A tyrosine on one of the target's helices lay in the middle of the binding site, with a glutamate on either side. The target was a Rap1a immunity protein domain-containing protein from Rhodobacterales, and the binder was a nanobody. All structures and outcomes here came from computation, so they describe predicted interfaces rather than measured affinities.

Target sequence: MAVTGLAICPQVSLAEGFTGKDFSAWPVESQDSFIQTSVTMAGVVLTQLQPEKSTCIDKWYIGEGRRAERDAYIRETIIAYSNFHPSGTLLAILVEACGSLK

Starting nanobody: QVQLVESGGGLVQAGDSLTLSCAASGRTISNYHMGWFRQHPGKEREFVASIGSVTGRTYYADSVKGRFTISRDDVKNMVYLQMNSLKPEDTAVYYCAAIPLLRRFGGGRLSDYWGQGTQVTVSS

Folding the sequences together gives this model.
Amino acid sequence: MAVTGLAICPQVSLAEGFTGKDFSAWPVESQDSFIQTSVTMAGVVLTQLQPEKSTCIDKWYIGEGRRAERDAYIRETIIAYSNFHPSGTLLAILVEACGSLK
Amino acid sequence: QVQLVESGGGLVQAGDSLTLSCAASGRTISNYHMGWFRQHPGKEREFVASIGSVTGRTYYADSVKGRFTISRDDVKNMVYLQMNSLKPEDTAVYYCAAIPLLRRFGGGRLSDYWGQGTQVTVSS
């Protein structure tokens, strides 16, 4: 099975990049896991570097009971940007919501 | 800039059905992730349902799955929420929301657009 090639991000630079098209072909559960893990990691990193941005991301993602809608929005946006790396698209979303991340 | 006006709210009995409508103007909704939210008295606004502009997929809060259906008509610039098997817990002000898709990098700030809301009251 070719799934193992996608589990190691550095290997992608040797053939072709991981894109929104690749993401769109994943099972929904994998898409959800990617989104949740990526948002969580951004928050964890920013707790160390810019805690107010970490708080903003948390409020944006979970506040008003919007987590399910934020997951849907992120998924739709990654799919729409089918030629871009999903992490880059997700970062752009967080920058739009919470301002520049250093 | 998009303007949203909700309609179709009212007083109904538990078990009844109701259809909410959201009329959009100013811009076509074809590039917007559309949603319905609700606000119970004294509580923060919560997600109810959304529908994607790219895939057309629908998403629901657990509390409404199987009872509510969101749909969109991009030609008429309308979004609908069909609410079946209504419960007293569904009593709230319902808001339509238009969530712009991310512009390309560096496209400037994006704001959600909200309607003024329509009251739904479900008596037991």

Numbering runs sequentially along each chain, without an antibody scheme. That central tyrosine was the target's Tyr73, flanked by Glu69 and Glu76. The nanobody's CDR1 and CDR3 both touched it, and CDR3 continued toward the target's Tyr81 and Glu96. CDR2 faced the target's Glu76, while the framework met its Glu64 and Arg66. Each round mutated the running best and was compared with it.

## Round 1: CDR2 and CDR3 glycines

G52K+G108H was predicted to be severely damaging. The binder's Gly52 had just grazed the target's Glu76, as Gly108 had its Glu96, and the variant had no reliable binding pose. Glycine allows close approach and unusual backbone angles, so either larger side chain may have disturbed its loop.

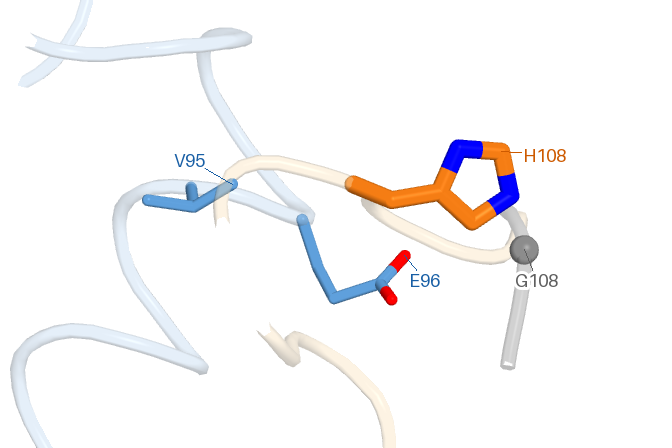
G108H overlaid on the earlier pose near Val95 and Glu96, with the old side chain gray, the new one orange and target residues blue. In every panel, a dashed line is a polar contact in that particular model; the discussion ignores those that don't recur across predictions.

## Round 2: Arginine 57

R57A ranked far lower. In CDR2, Arg57 had sat near the target's Arg75, an apparently unfavorable pairing of positive charges, yet with alanine the binder could not be placed confidently. The contacts did not explain this, though the arginine may have complemented the target's nearby Glu76.

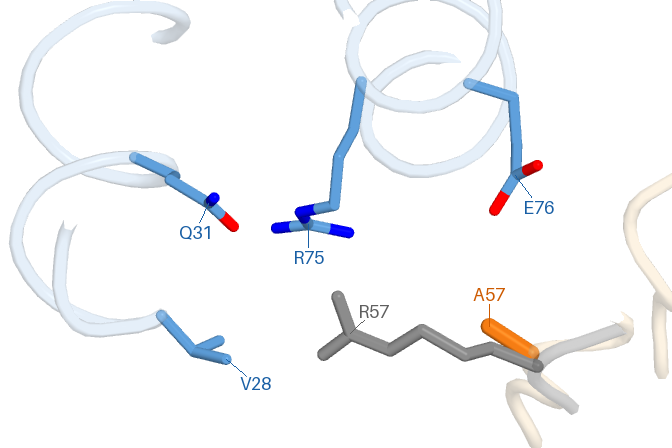
R57A superimposed on the earlier pose beside the target's Val28, Gln31, Arg75 and Glu76.

## Round 3: Leucine 110

L110S was predicted to be tolerated, with no real change in rank. CDR3's Leu110 had made a backbone hydrogen bond to the target's Glu96, which serine scarcely reached. The binder's Phe47 also left the target's Ala68, and its Arg104 lost a backbone bond to Tyr81. These contacts seemed dispensable, but the starting design remained the running best.

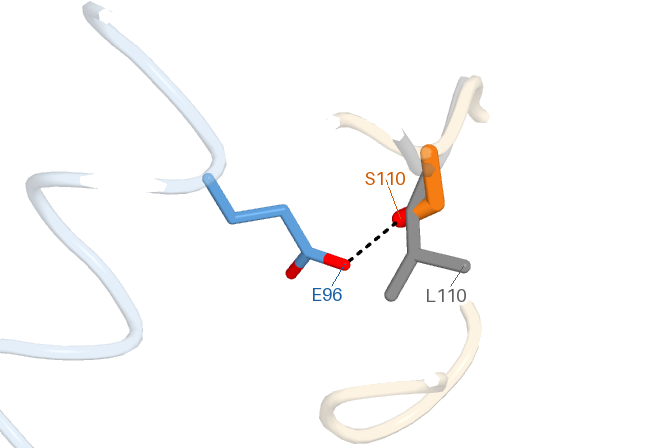
L110S next to the target's Glu96.

## Round 4: Leucine 102

L102V ranked about level with the start and was not kept. Leu102, in CDR3, had rested against the target's Thr77, Ala92, Ile93 and Glu96, with backbone hydrogen bonds to Tyr73 and Tyr81. The shorter valine kept all but the Thr77 contact, although the binder's Arg45 lost its salt bridge to the target's Glu64. Leucine's full length appeared unnecessary.

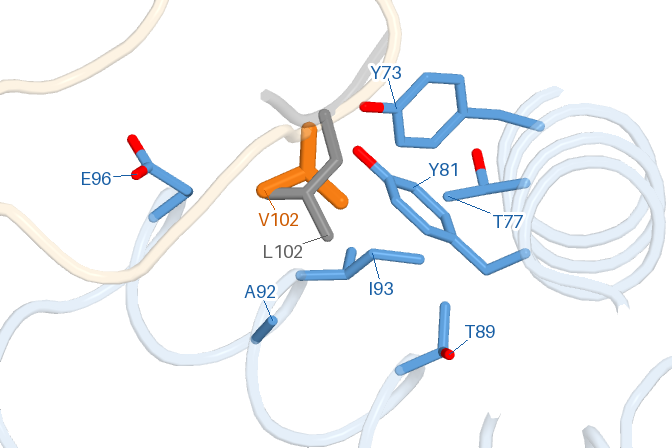
L102V among the target's Tyr73, Thr77, Tyr81, Ala92, Ile93 and Glu96.

## Round 5: CDR1 and CDR3

H33V+L102I was expected to be a much weaker binder. His33, in CDR1, had lain against the target's Ala72 and Tyr73, and no dependable pose survived the mutations. Since valine had been tolerated at 102, losing the histidine ring was a plausible cause, but isoleucine could not be cleared.

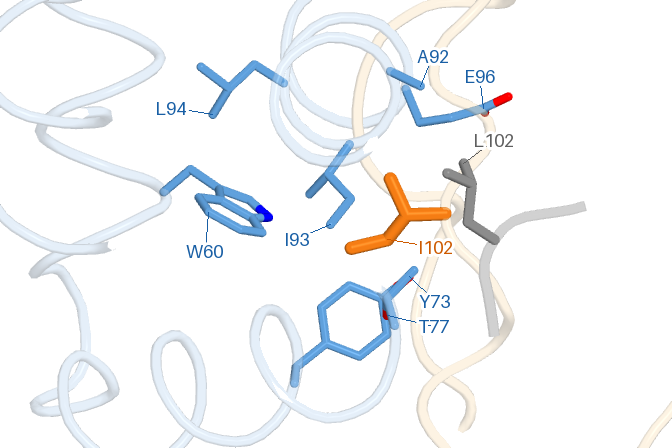
L102I laid onto the earlier pose, near the target's Tyr73, Thr77, Ala92 and Ile93.

## Round 6: Positions 54 and 102

V54P+L102P left the ranking essentially unchanged and was set aside. Pro54, in CDR2, touched the target's Ala80 as valine had. Pro102 kept leucine's packing and backbone bond to the target's Tyr81 and added packing against that tyrosine, but lost the bond to Tyr73. Elsewhere, the binder's Arg57 gained a salt bridge to the target's Glu76, while Arg45 lost its bridge to Glu64. Gains and losses may have cancelled.

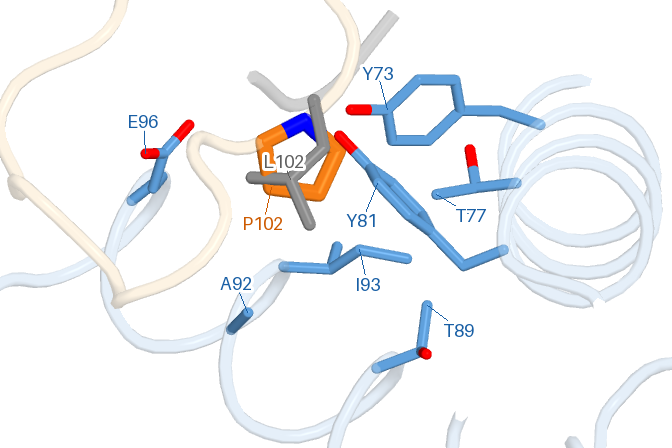
L102P with the target's Tyr73, Thr77, Tyr81, Ala92, Ile93 and Glu96.

## Round 7: Positions 55 and 57

T55I+R57K was predicted to bind far more weakly. CDR2's Thr55 had hydrogen-bonded to the target's Glu76 and touched Ile79, whereas the variant yielded no trustworthy pose. Isoleucine lacks threonine's hydroxyl, and lysine keeps arginine's charge without its flat guanidinium group. Either loss could have mattered.

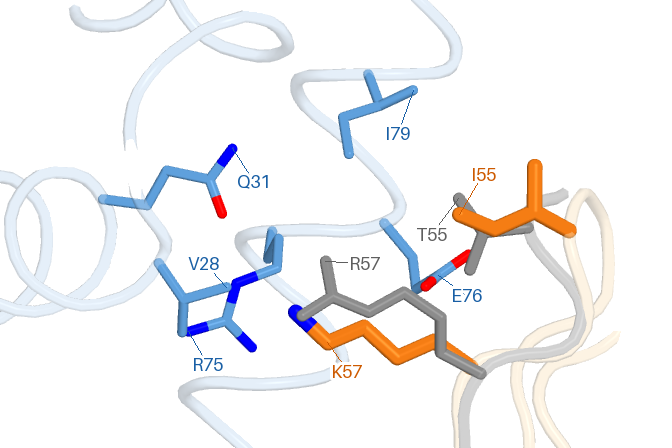
T55I+R57K overlaid on the earlier pose, by the target's Gln31, Arg75, Glu76 and Ile79.

## Round 8: Tyrosine 59

Y59P was predicted to be highly advantageous and became the running best. Tyr59, in CDR2, had touched the target's Ala72 and hydrogen-bonded to Glu76. Proline gave up that bond and nestled against both Ala68 and Ala72. The binder's His33 now hydrogen-bonded to the target's Glu76, and its Phe47 formed a backbone-to-backbone bond with Glu64.

Alanines leave a low, nonpolar patch on a helix. A compact ring probably suited that patch and let the binder settle differently, outweighing losses such as the backbone bond from its Thr55 to the target's Glu76.

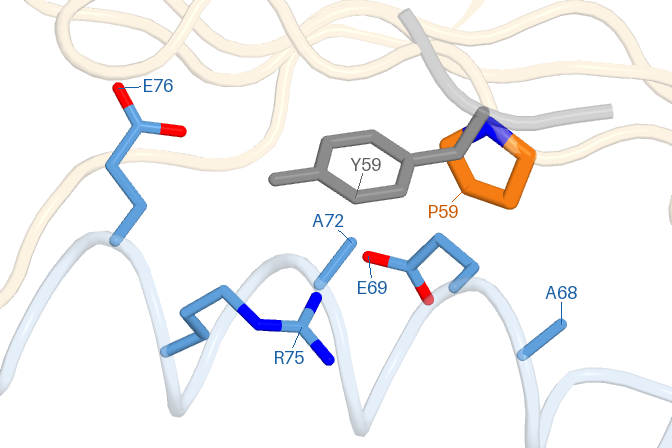
Y59P facing the target's Ala68, Glu69, Ala72, Arg75 and Glu76.

## Round 9: Histidine 33

H33F ranked far below the new running best. His33 had packed against the target's Glu69, Ala72 and Tyr73 while hydrogen-bonding to Glu76. With phenylalanine the binder adopted a different pose, placing residue 33 against the target's Thr77, Tyr81, Ala92, Ile93 and Glu96. Phenylalanine has no hydrogen-bonding group, which suggested that a ring alone was insufficient between the glutamates.

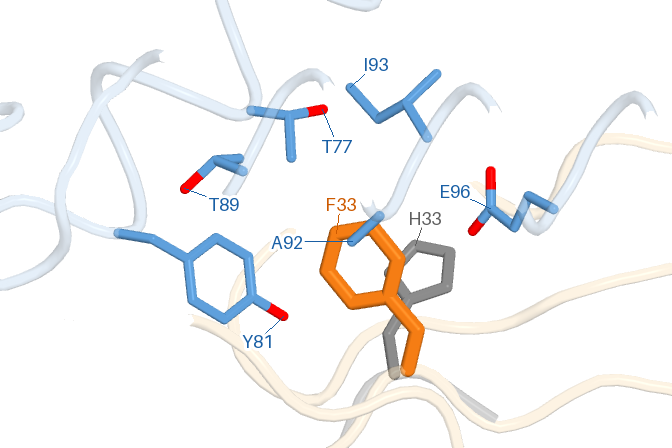
H33F, with the old binder laid onto the new pose, near the target's Thr77, Tyr81, Ala92, Ile93 and Glu96.

## Round 10: Aspartate 112

For D112A, the prediction was much weaker binding. Asp112, in CDR3, had formed a salt bridge with the target's Arg66, and alanine left the complex without a convincing pose. That charge pair probably anchored one edge of the interface.

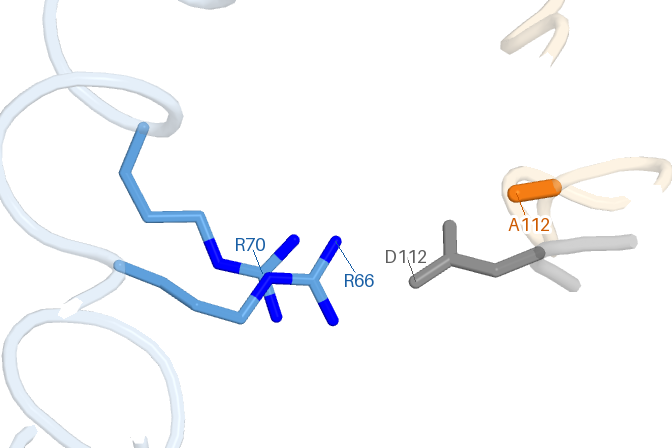
D112A near the target's Arg66 and Arg70.

## Round 11: Positions 59 and 99

P59Y+I99S ranked lower. The restored Tyr59 hydrogen-bonded to the target's Arg75 and Glu76 but left Ala68. In CDR3, Ser99 kept isoleucine's contact with the target's Tyr73 and lost the one with Glu69. The hydrogen bonds that the binder's His33 and Phe47 had gained in round 8 disappeared. This fitted proline's earlier benefit, though serine's share was not isolated.

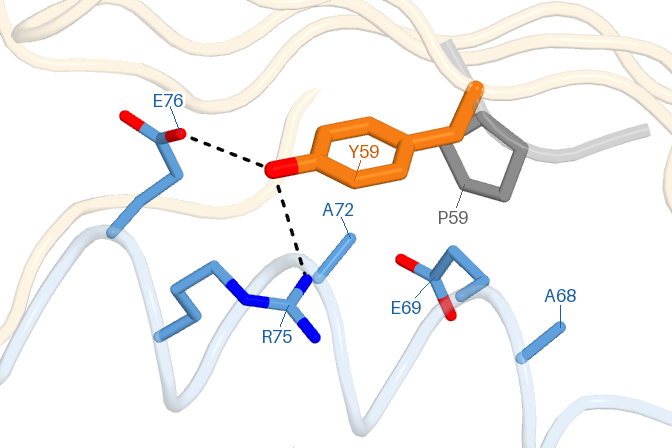
P59Y beside the target's Ala68, Ala72, Arg75 and Glu76.

## Round 12: Positions 50 and 57

S50N+R57S was predicted to be very damaging. In CDR2, Ser50 had touched the target's Glu69, and Arg57 had lain along Val28 and Arg75. No credible pose remained. As in round 2, removing the arginine may have sufficed, although asparagine could also have crowded the interface.

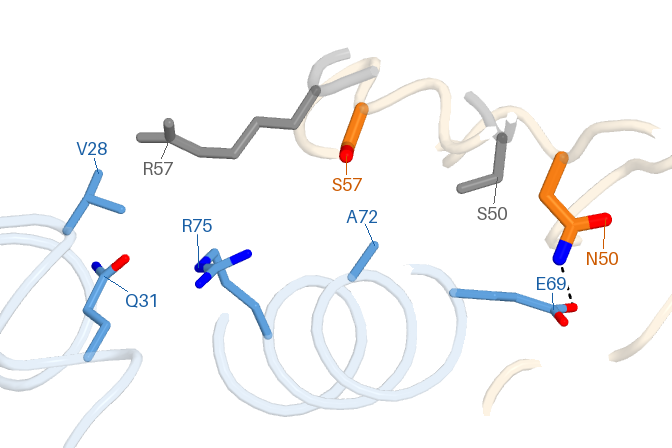
S50N+R57S with the target's Val28, Gln31, Glu69, Ala72 and Arg75.

## Round 13: Adjacent CDR3 leucines

L101F+L102I fell far down the ranking. Leu101 had leaned on the target's Tyr73, next to Leu102 and its backbone bonds to Tyr73 and Tyr81. The variant could not be positioned with confidence. A bulkier ring or a branch beside the backbone might have distorted this stretch, but the two could not be separated.

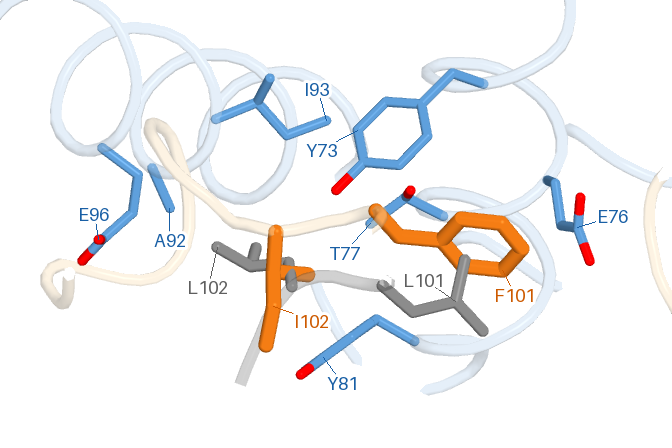
L101F+L102I superimposed on the earlier pose, around the target's Tyr73, Glu76, Thr77 and Tyr81.

## Round 14: Positions 102 and 103

L102P+R103Q was expected to be a stronger binder, and both mutations were carried forward. Of leucine's contacts, Pro102 retained only packing against the target's Thr77 and the backbone bond to Tyr81. Gln103 made its own backbone bond to that tyrosine, which arginine had hardly touched. The binder's Phe105 gained packing against the target's Tyr81, Thr89 and Ile93, perhaps taking over space that leucine had filled. Proline had brought no gain in round 6, so the credit stayed with the pair.

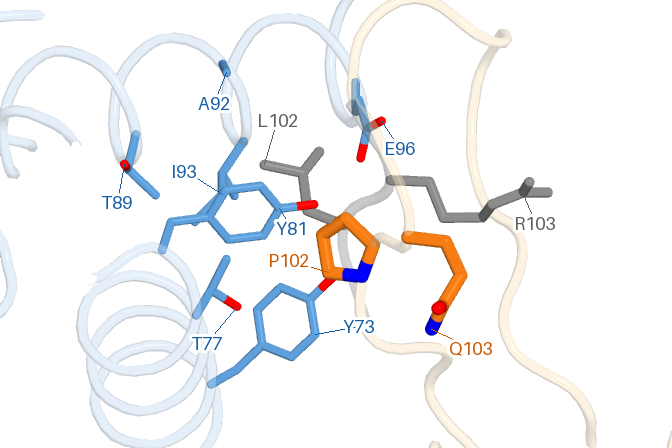
L102P+R103Q among the target's Tyr73, Thr77, Tyr81, Thr89 and Ile93.

## Round 15: Positions 99 and 104

I99V+R104G was predicted to bind more tightly and became the running best. Val99 stayed on the target's Tyr73 but no longer reached Glu69. CDR3's Arg104 had only brushed the target's Tyr81 and Glu96, whereas Gly104 took over from Gln103 in forming a backbone bond to Tyr81. The binder's Arg57 also gained a hydrogen bond to the target's Gln31. Smaller residues may have eased the loop's fit, though neither was tested alone.

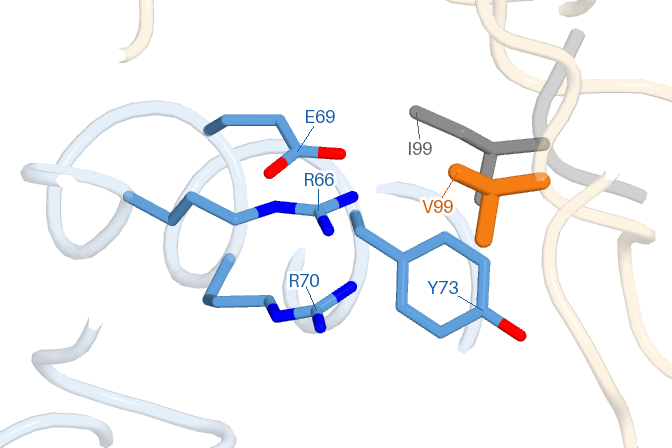
I99V near the target's Arg66, Glu69, Arg70 and Tyr73.

## Round 16: Positions 53 and 102

S53R+P102I ranked below the running best. In CDR2, Arg53 simply kept serine's backbone bond to the target's Glu76. Ile102 reached more of the target than proline had, adding a backbone bond to Tyr73 and packing against Tyr81, Ile93 and Glu96. However, the binder's Phe105 left the target's Ile93, and its Arg57 lost the bond to Gln31. Extra contacts at one position may have come at the expense of others.

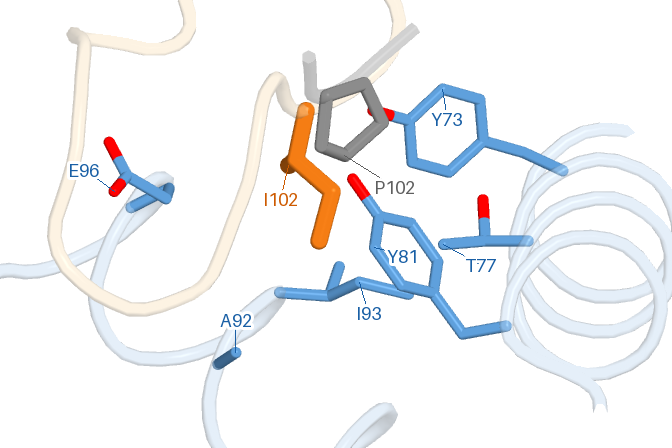
P102I with the target's Tyr73, Thr77, Tyr81, Ile93 and Glu96.

## Round 17: Positions 52 and 104

G52H+G104N was expected to be a far weaker binder. The binder's Gly52 had skimmed the target's Glu76, and Gly104 had bonded to Tyr81 through its backbone. The variant gave no reliable pose. Position 104 had previously accommodated arginine, so crowding at 52 seemed the likelier cause, though this remained unproven.

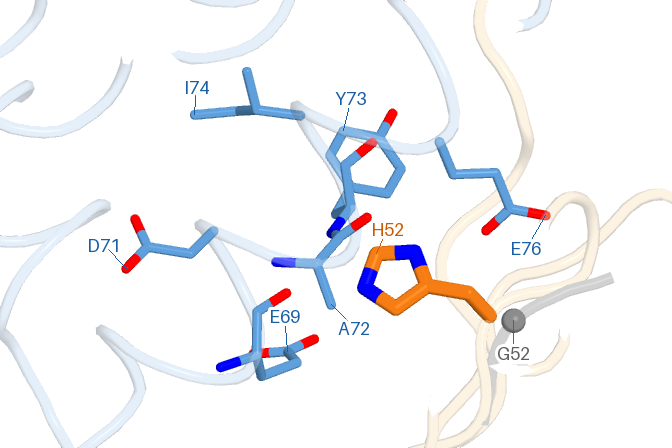
G52H laid onto the earlier pose, by the target's Glu69, Ala72, Tyr73 and Glu76.

## What the predictions favored

The best design came from round 15 and carried Y59P+I99V+L102P+R103Q+R104G. It ranked far above the start, with a confidently predicted interface.

Final nanobody: QVQLVESGGGLVQAGDSLTLSCAASGRTISNYHMGWFRQHPGKEREFVASIGSVTGRTPYADSVKGRFTISRDDVKNMVYLQMNSLKPEDTAVYYCAAVPLPQGFGGGRLSDYWGQGTQVTVSS

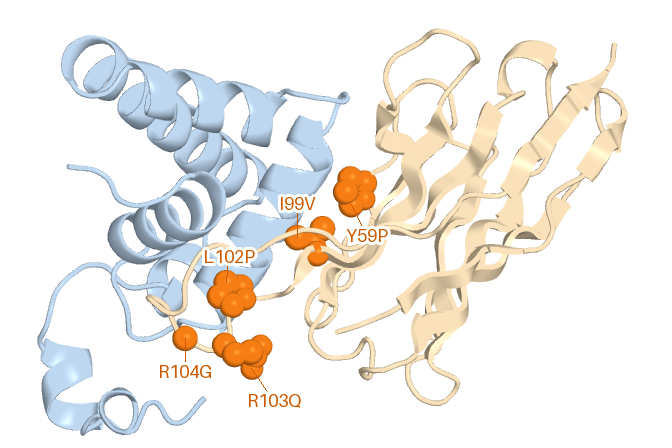
The whole final complex, with the target pale blue, the binder pale orange and side chains that differ from the start as orange spheres.

Along the target's central helix, the predictions favored a compact proline at binder position 59 over Ala68 and Ala72, and a histidine at 33 that could both pack against Tyr73 and hydrogen-bond to Glu76. At the edges, they favored an acidic residue at binder position 112 opposite the target's Arg66, and arginine at 57 near its Gln31, despite the neighboring positive charge.

In CDR3, the favored combination placed nonpolar Val99 and Leu101 against the target's Tyr73. Small Pro102 and Gly104 offered backbone bonds to the target's Tyr81, while the binder's Phe105 covered the patch around Ala92 and Ile93.

The clearest things to avoid were phenylalanine at binder position 33 and alanine at 57 or 112. Larger residues at 52 and isoleucine at 102 also appeared only in lower-ranked designs, but always alongside another mutation, so those cautions were less certain.